# A nanobody against a DUF4258 domain-containing protein

Target, the DUF4258 domain-containing protein of Candidatus Methanoperedens nitroreducens: MDFDCSQHAEMKLKERKISKSEAEDIIKNPESVFLDIETGNLVAVGERKSRPGHRLIIVYSSGERIKLITVIDTSRMEIIKMREKRGRWVRIK

Starting nanobody, numbered sequentially along the chain: EVQLVESGGGVVQPGGSLRLSCVASRIAISERVLAWYRQTPGNQRDWLATITSDGSTYYADSVKGRFTVSRDNAKNTVYLQMNSLRPEDTALYYCRDLFGLYWGQGTLVTVSS

Predicted complex (target, then binder):
């Protein structure tokens, strides 16, 4: 899969020592996917296999190419629950 | 291969209406998440609307209240009803499976007096 990263996404990948292949794997085989109705961006969620108990939350856009916008590594699902409760993120897969 | 073919574009005056159609082949749209996008020259494709497999609909702020996405599973067709059209709605309009990689040729909508 060929994709771009924003400068912000590159920084987050480096900070959390997340490889682009880890992000790609989750986009290809997510546990769940949300639509951000303010931006039209997609949010893929999946287990981080290299760090048990953690999930990656990958915000990306789908146009001519996939573009990673940001990545969050978490052991708690608070941000998903809060965004979903406020109606901004809608589960679509 | 899976194809989604857009039609129904044309020339309308400001304030007018058009209904776009998107006919799918080789997939059942009832099991898919479908979305409409538009593109003006020199710009990226902008998301407009999504319809999920359970029939829920979501819209970009720029078209909310004016555009309606709907689906007829028996005809394997997704529609975009566009009302109160403005010159800034002039664009090439695309329908796609939100998780697919394919883009069709689109259907051109021109809003001009």
């Amino acid at each position: 899969m060929d994709f771009d990263c924003s400068q912000h996404a590159e920084m987050k990948l480096k900070e959390r020592k997340i490889s682009k292949s880890e992000a790609e794997d989750i986009i290809k085989n997510p546990e769940s996917v949300f639509l951000d109705i303010e931006t039209g961006n997609l949010v893929a969620v999946g287990e981080r296999k290299s760090r048990p108990g953690h999930r990656l939350i990958i915000v990306y856009s789908s146009g001519e190419r996939i573009k990673l916008i940001t990545v969050i590594d978490t052991s708690r699902m608070e941000i998903i629950k809060m965004r979903e409760k406020r109606g901004r993120w809608v589960r679509i897969k | 291969e899976v194809q989604l073919v857009e039609s129904g574009g044309g020339v309308v005056q400001p304030g007018g209406s058009l209904r776009l159609s998107c006919v799918a082949s080789r997939i059942a749209i009832s099991e898919r998440v479908l979305a409409w996008y538009r593109q003006t020259p020199g710009n990226q494709r902008d998301w407009l609307a999504t319809i999920t497999s359970d029939g829920s609909t979501y819209y970009a702020d720029s078209v909310k209240g004016r555009f309606t996405v709907s689906r007829d599973n028996a005809k394997n067709t997704v529609y975009l009803q566009m009302n109160s059209l403005r010159p800034e709605d002039t664009a090439l309009y695309y329908c796609r499976d939100l998780f697919g990689l394919y883009w069709g040729q689109g259907t051109l909508v021109t809003v001009s007096s």

All structures were modelled, and all effects on binding were predicted from those models rather than measured.

## CDR2 and its contacts

Trial 1 combined Thr52Gly and Tyr58Lys in the binder's CDR2. Thr52 had grazed the target's Ile92, while Tyr58 had packed against its Leu35, Ile37 and Val90. The pair ranked lower than the starting design, with no reliable pose. Replacing a ring with a charged chain on this nonpolar patch was a plausible cause, though the glycine may have contributed.

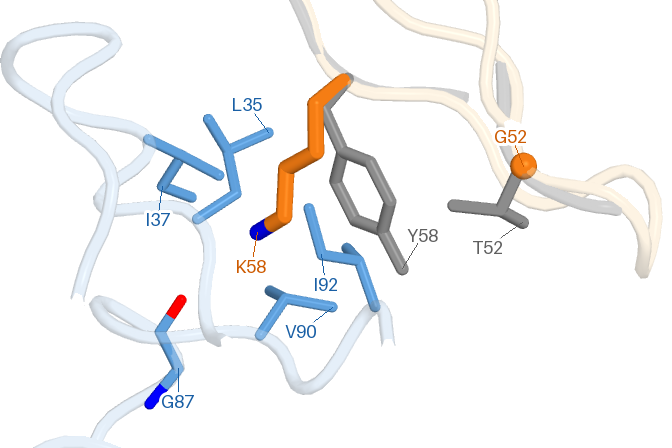
Tyr58Lys and Thr52Gly overlaid on the earlier pose near target Leu35, Ile37, Val90 and Ile92, with old side chains gray, new ones orange and target residues blue. The close-ups each come from a single predicted structure, whose polar contacts are dashed; the text follows the consensus of the predictions, so the two can differ.

Trial 2 made Tyr58Arg, Tyr59Arg and, in CDR3, Leu98Gly. Beside the patch covered by Tyr58, Tyr59 had brushed target Ile37, and Leu98 had lightly touched target Leu42 and Ile92. The combination was computed to be strongly unfavorable. Its placement was uncertain, perhaps because it added charge and removed nonpolar surface at once.

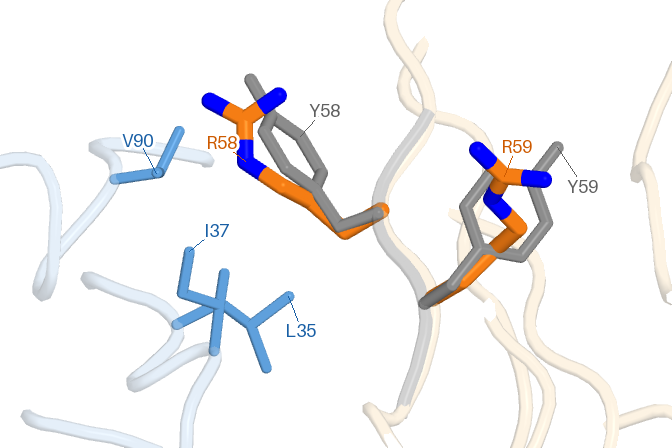
Tyr58Arg and Tyr59Arg overlaid on the earlier pose, with target Leu35, Ile37 and Val90.

## The loops facing the target's strands

Trial 3 tested Leu98Phe alone, enlarging the side chain that had skimmed target Leu42 and Ile92. The mutation was predicted to diminish binding sharply, and no dependable complex emerged. Although the neighbors were hydrophobic, there may have been too little room for a rigid ring.

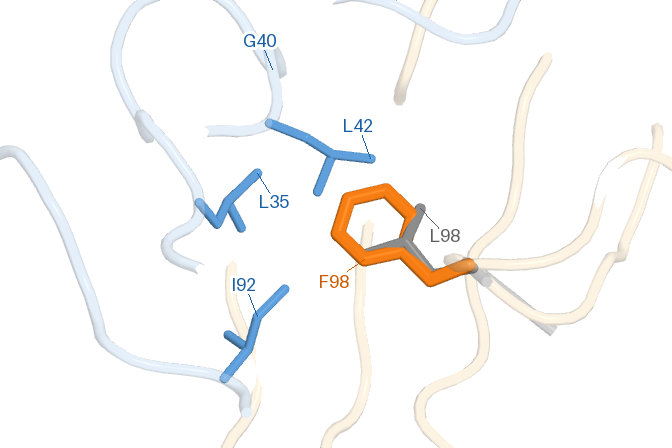
Leu98Phe with target Leu35, Gly40, Leu42 and Ile92.

In trial 4, Phe99Tyr added a hydroxyl to a CDR3 ring that had rested on target Val33, Ile92 and Lys93. The variant ranked lower and could not be placed with confidence. The hydroxyl may have crowded the site or been buried without a hydrogen-bond partner.

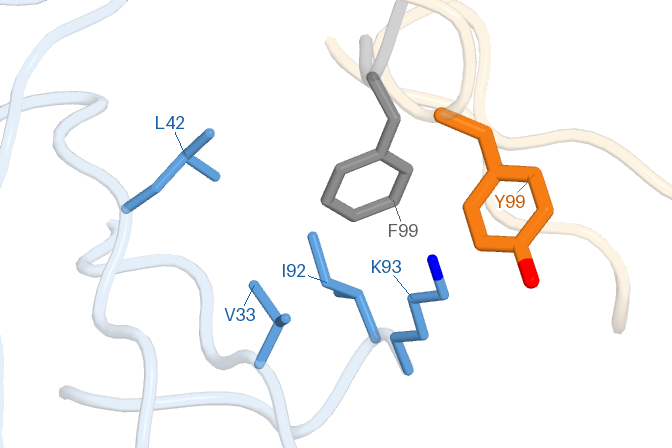
Phe99Tyr overlaid on the earlier pose, with target Val33, Leu42, Ile92 and Lys93.

Trial 5 isolated Tyr58Arg, replacing the ring over target Leu35, Ile37 and Val90. This mutation alone was computed to be highly unfavorable, leaving the pose unresolved. Those aliphatic side chains offered nothing to compensate a positive charge, which probably accounted for some of the loss in trial 2 as well.

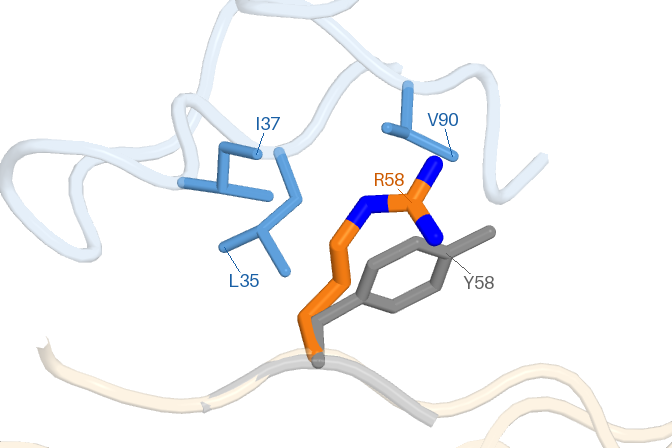
Tyr58Arg overlaid on the earlier pose, with target Leu35, Ile37 and Val90.

Trial 6 brought together Thr50Leu, Tyr58Asp and Phe99Gln. Thr50 had shared target Leu35 with Tyr58, and Phe99 had covered target Val33, Ile92 and Lys93. The design ranked far below the running best and yielded no credible pose. Two aromatic residues had turned polar, a likely cost on nonpolar surfaces, but the mutations could not be judged separately.

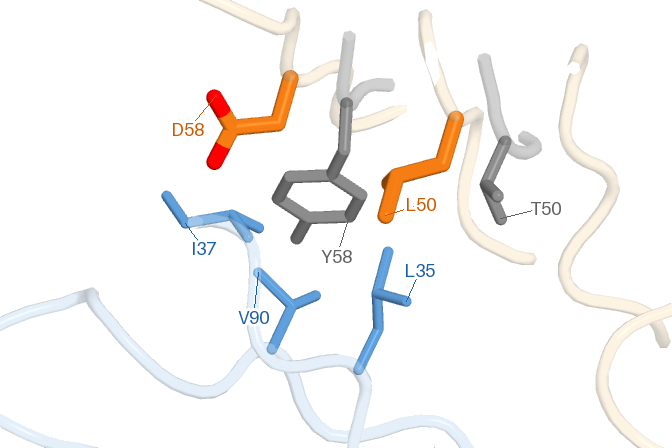
Tyr58Asp and Thr50Leu with target Leu35, Ile37 and Val90.

Trial 7 joined Val33Tyr in CDR1 and Arg96Phe in CDR3 to Phe99Tyr. The binder's Val33 had just reached target Ile92, a neighbor of Phe99, and Arg96 had been in marginal contact with target Ser62 and Gly63. A steep drop in binding was predicted, with no settled geometry. Phe99Tyr had already been unfavorable alone, and the added rings may have compounded the problem. The starting design remained the running best.

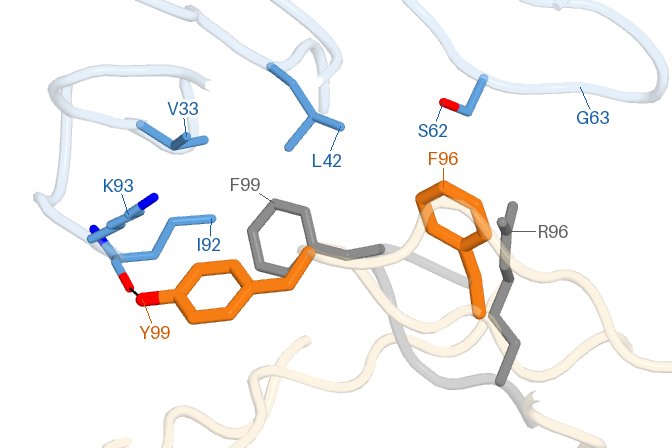
Phe99Tyr and Arg96Phe with target Val33, Ser62, Gly63, Ile92 and Lys93.

## Along CDR3

Trial 8 paired Phe99Val with Leu101Phe. Phe99 had lain against target Val33, Ile92 and Lys93, whereas Leu101 had made no consistent contact. The pair was predicted to boost binding and became the running best.

Val99 retained target Lys93, and Phe101 reached target Ile27 and Ile66. The binder's Trp47 gained packing on target Leu35, and its Leu98 on target Ile92. However, Tyr58 lost target Leu35, and the binder's Trp103 lost a hydrogen bond to the backbone of target Gly63. Covering a new hydrophobic patch may have outweighed these losses, although neither mutation was tested alone.

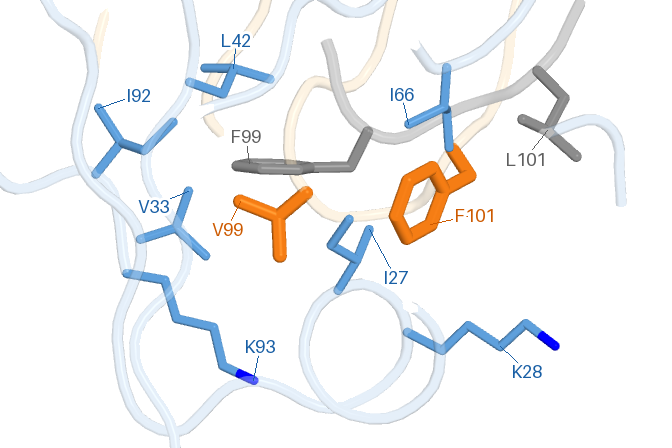
Phe99Val and Leu101Phe with target Ile27, Val33, Ile66, Ile92 and Lys93.

Trial 9 introduced Arg96Lys. In the running best, Arg96 had hydrogen-bonded to both the backbone and side chain of target Ser62. The mutation was computed to be favorable and was carried forward. Lys96 kept only the side-chain bond, while the binder's Tyr58 returned to target Leu35. The slimmer lysine may have let the interface settle, but the local contacts did not explain the gain.

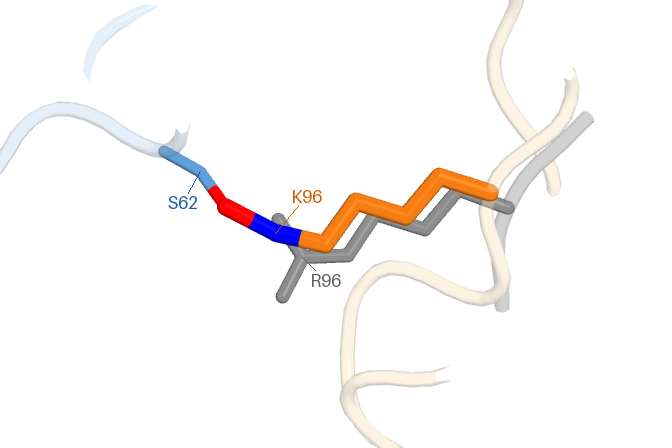
Arg96Lys with target Ser62.

Trial 10 made Asp54Ser, Leu98Asp and Val99Leu. Asp54, in CDR2, had no persistent contact. By this stage Leu98 packed against target Leu42 and Ile92, and Val99 against target Ile92 and Lys93. The variant ranked higher, and all three mutations entered the running best.

Ser54 stayed clear of the target, Asp98 kept target Leu42, and Leu99 spanned target Val33 and Lys93. The binder's Tyr37 also settled against target Ser62, and its Thr52 against target Ile92. Leucine's longer reach may have helped, but its share was not isolated, and the contacts did not show why aspartate was accepted beside a leucine.

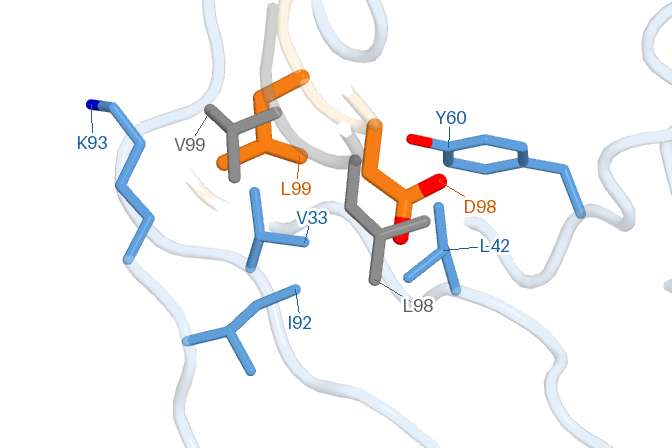
Val99Leu and Leu98Asp with target Val33, Leu42, Tyr60, Ile92 and Lys93.

## The patches under CDR2 and CDR3

Trial 11 combined Tyr58Asn with Phe101Thr. Tyr58 had covered target Leu35, Ile37 and Val90, and Phe101 had nestled among target Met1, Ile27 and Ile66. The pair was computed to be very unfavorable, and no trustworthy pose was found. Small polar residues probably left both hydrophobic patches poorly covered.

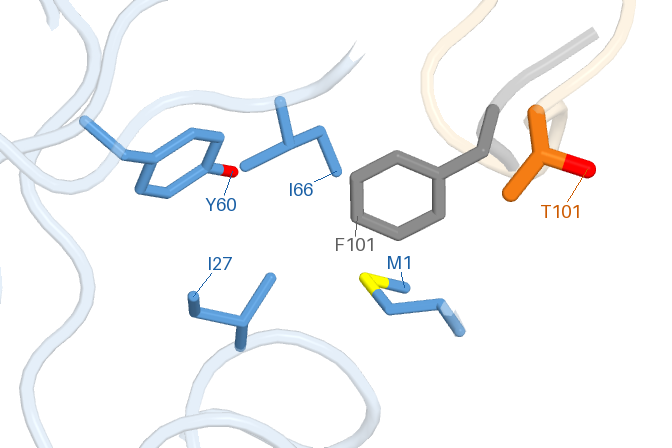
Phe101Thr overlaid on the earlier pose, with target Met1, Ile27, Tyr60 and Ile66.

Trial 12 made only Leu99Asn, at the contact with target Val33 and Lys93. It was predicted to diminish binding. Asn99 merely grazed Lys93, and the binder's Asp98 slipped off target Leu42, although Trp103 recovered its hydrogen bond to target Gly63. Because asparagine is close to leucine in size, the result suggested that nonpolar character mattered here.

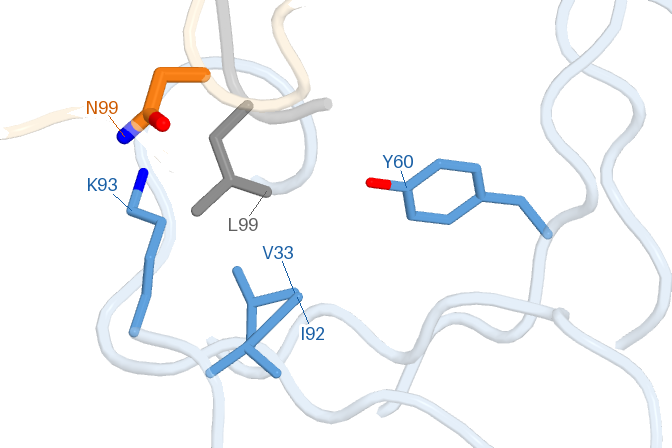
Leu99Asn with target Val33, Tyr60, Ile92 and Lys93.

Trial 13 tested Thr52Arg, Tyr58Phe and Leu99Phe. Thr52 had contacted target Ile92, Tyr58 the patch of Leu35, Ile37 and Val90, and Leu99 target Val33 and Lys93. Together the mutations ranked much lower.

Arg52 kept target Ile92 and hydrogen-bonded to the backbone of target Arg91, and Trp103 again bonded to target Gly63. But Phe58 held only target Val90, Phe99 traded target Val33 for Ile92, and the binder's Tyr37 left target Ser62. The bulkier residues may have shifted the binder, costing more in packing than the hydrogen bonds returned.

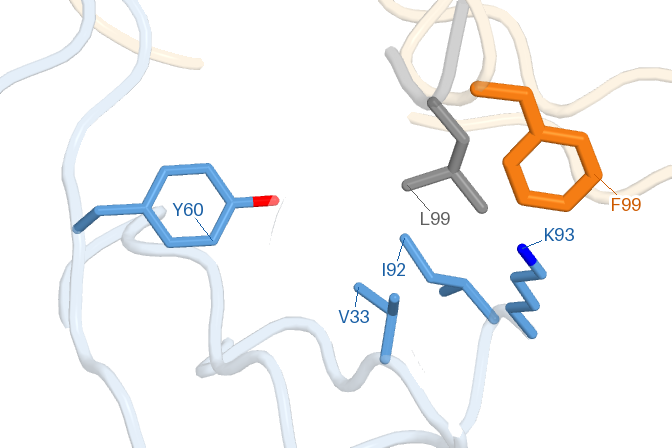
Leu99Phe with target Val33, Tyr60, Ile92 and Lys93.

Trial 14 paired Tyr58Phe with Tyr59His. Tyr58 had sat on target Leu35, Ile37 and Val90, while Tyr59 only skimmed Ile37. Predicted binding was essentially unchanged, so the running best was retained. Phe58 preserved the tyrosine's packing, and His59 made no lasting contact. The ring at 58 therefore seemed to matter more than its hydroxyl, and Tyr58Phe alone was unlikely to explain trial 13.

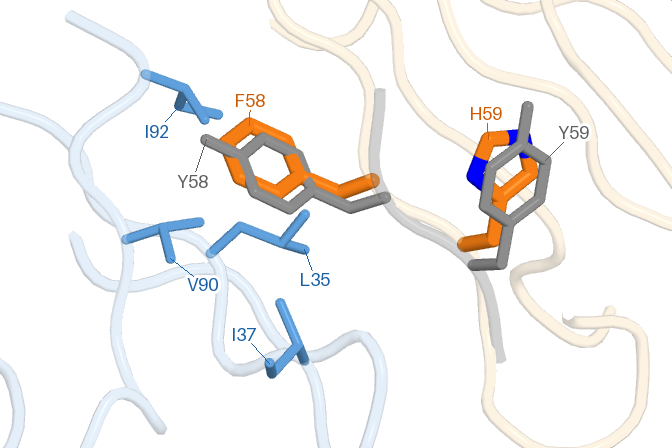
Tyr58Phe and Tyr59His with target Leu35, Ile37, Val90 and Ile92.

Trial 15 made Thr50Tyr, Leu99Asp and Phe101His. Thr50 had touched target Leu35, Leu99 target Val33 and Lys93, and Phe101 target Met1, Ile27 and Ile66. The set was predicted to diminish binding greatly and gave no convincing pose. Polar groups at both CDR3 patches were a likely burden, and the larger residue at 50 may also have crowded the interface.

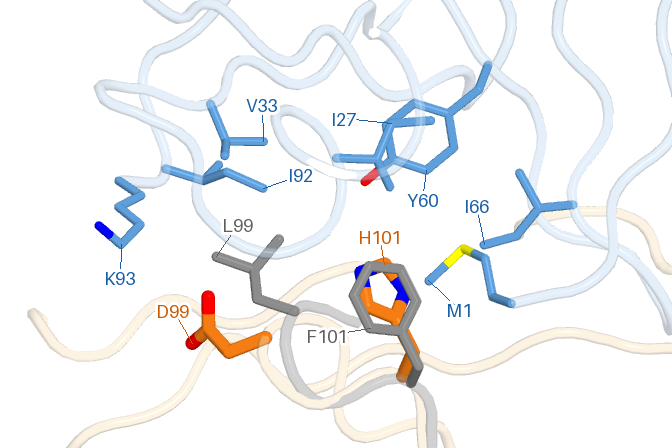
Phe101His and Leu99Asp overlaid on the earlier pose, with target Met1, Ile27, Val33, Ile66 and Lys93.

Trial 16 combined Asp98Ser, Leu99Pro and Phe101Trp. Asp98 had leaned on target Leu42, Leu99 on target Val33 and Lys93, and Phe101 on target Met1, Ile27 and Ile66. The variant ranked far lower. In the new model, Ser98 brushed target Ile37 through Gly40, Pro99 lay on target Thr39, and Trp101 had no stable partner. The binder's Tyr37 and Thr52 also lost their packing. Proline's backbone constraint or tryptophan's bulk may have displaced the loop.

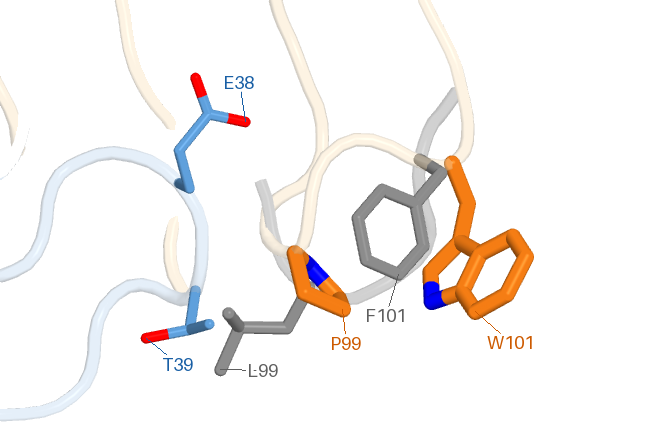
Phe101Trp and Leu99Pro near target Glu38 and Thr39, with the old binder overlaid on the new pose.

## The interface as a whole

The best design came from trial 10 and differed from the start by Asp54Ser, Arg96Lys, Leu98Asp, Phe99Leu and Leu101Phe. It ranked far higher than the starting design, and its interface was modelled with confidence.

Final nanobody: EVQLVESGGGVVQPGGSLRLSCVASRIAISERVLAWYRQTPGNQRDWLATITSSGSTYYADSVKGRFTVSRDNAKNTVYLQMNSLRPEDTALYYCKDDLGFYWGQGTLVTVSS

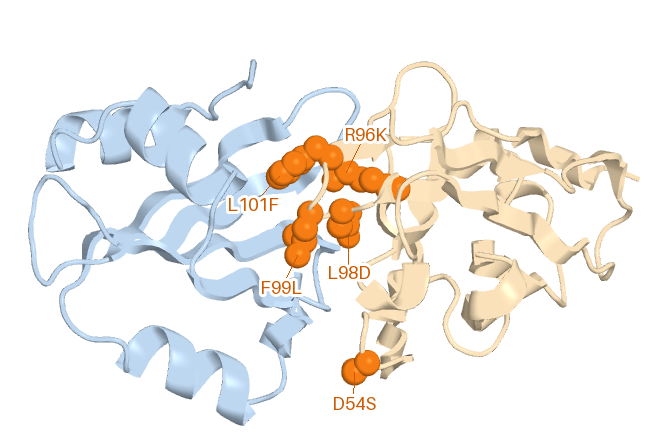
The final complex, with the target pale blue, the binder pale orange and side chains that differ from the start as orange spheres.

The predictions favored nonpolar coverage of three target patches. Leu35, Ile37 and Val90 suited tyrosine or phenylalanine at binder position 58, supported by the binder's Trp47 and Thr50. Target Val33 and Lys93 suited a hydrophobic residue at 99, leucine in the best design, with the binder's Val33 and Thr52 covering target Ile92. Target Met1, Ile27 and Ile66 accommodated phenylalanine at 101, although that position was only ever changed alongside others.

Polar contacts gathered at the target's Ser62 to Glu64. Lysine was favored over arginine at binder position 96, where it hydrogen-bonded to Ser62, and the framework's Arg45 formed a salt bridge with Glu64.

The clearest things to avoid, each computed to be unfavorable on its own, were arginine at binder position 58, phenylalanine at 98, and tyrosine or asparagine at 99. More broadly, the predictions favored well-fitted packing over added bulk, or over hydrogen bonds gained at the expense of that packing.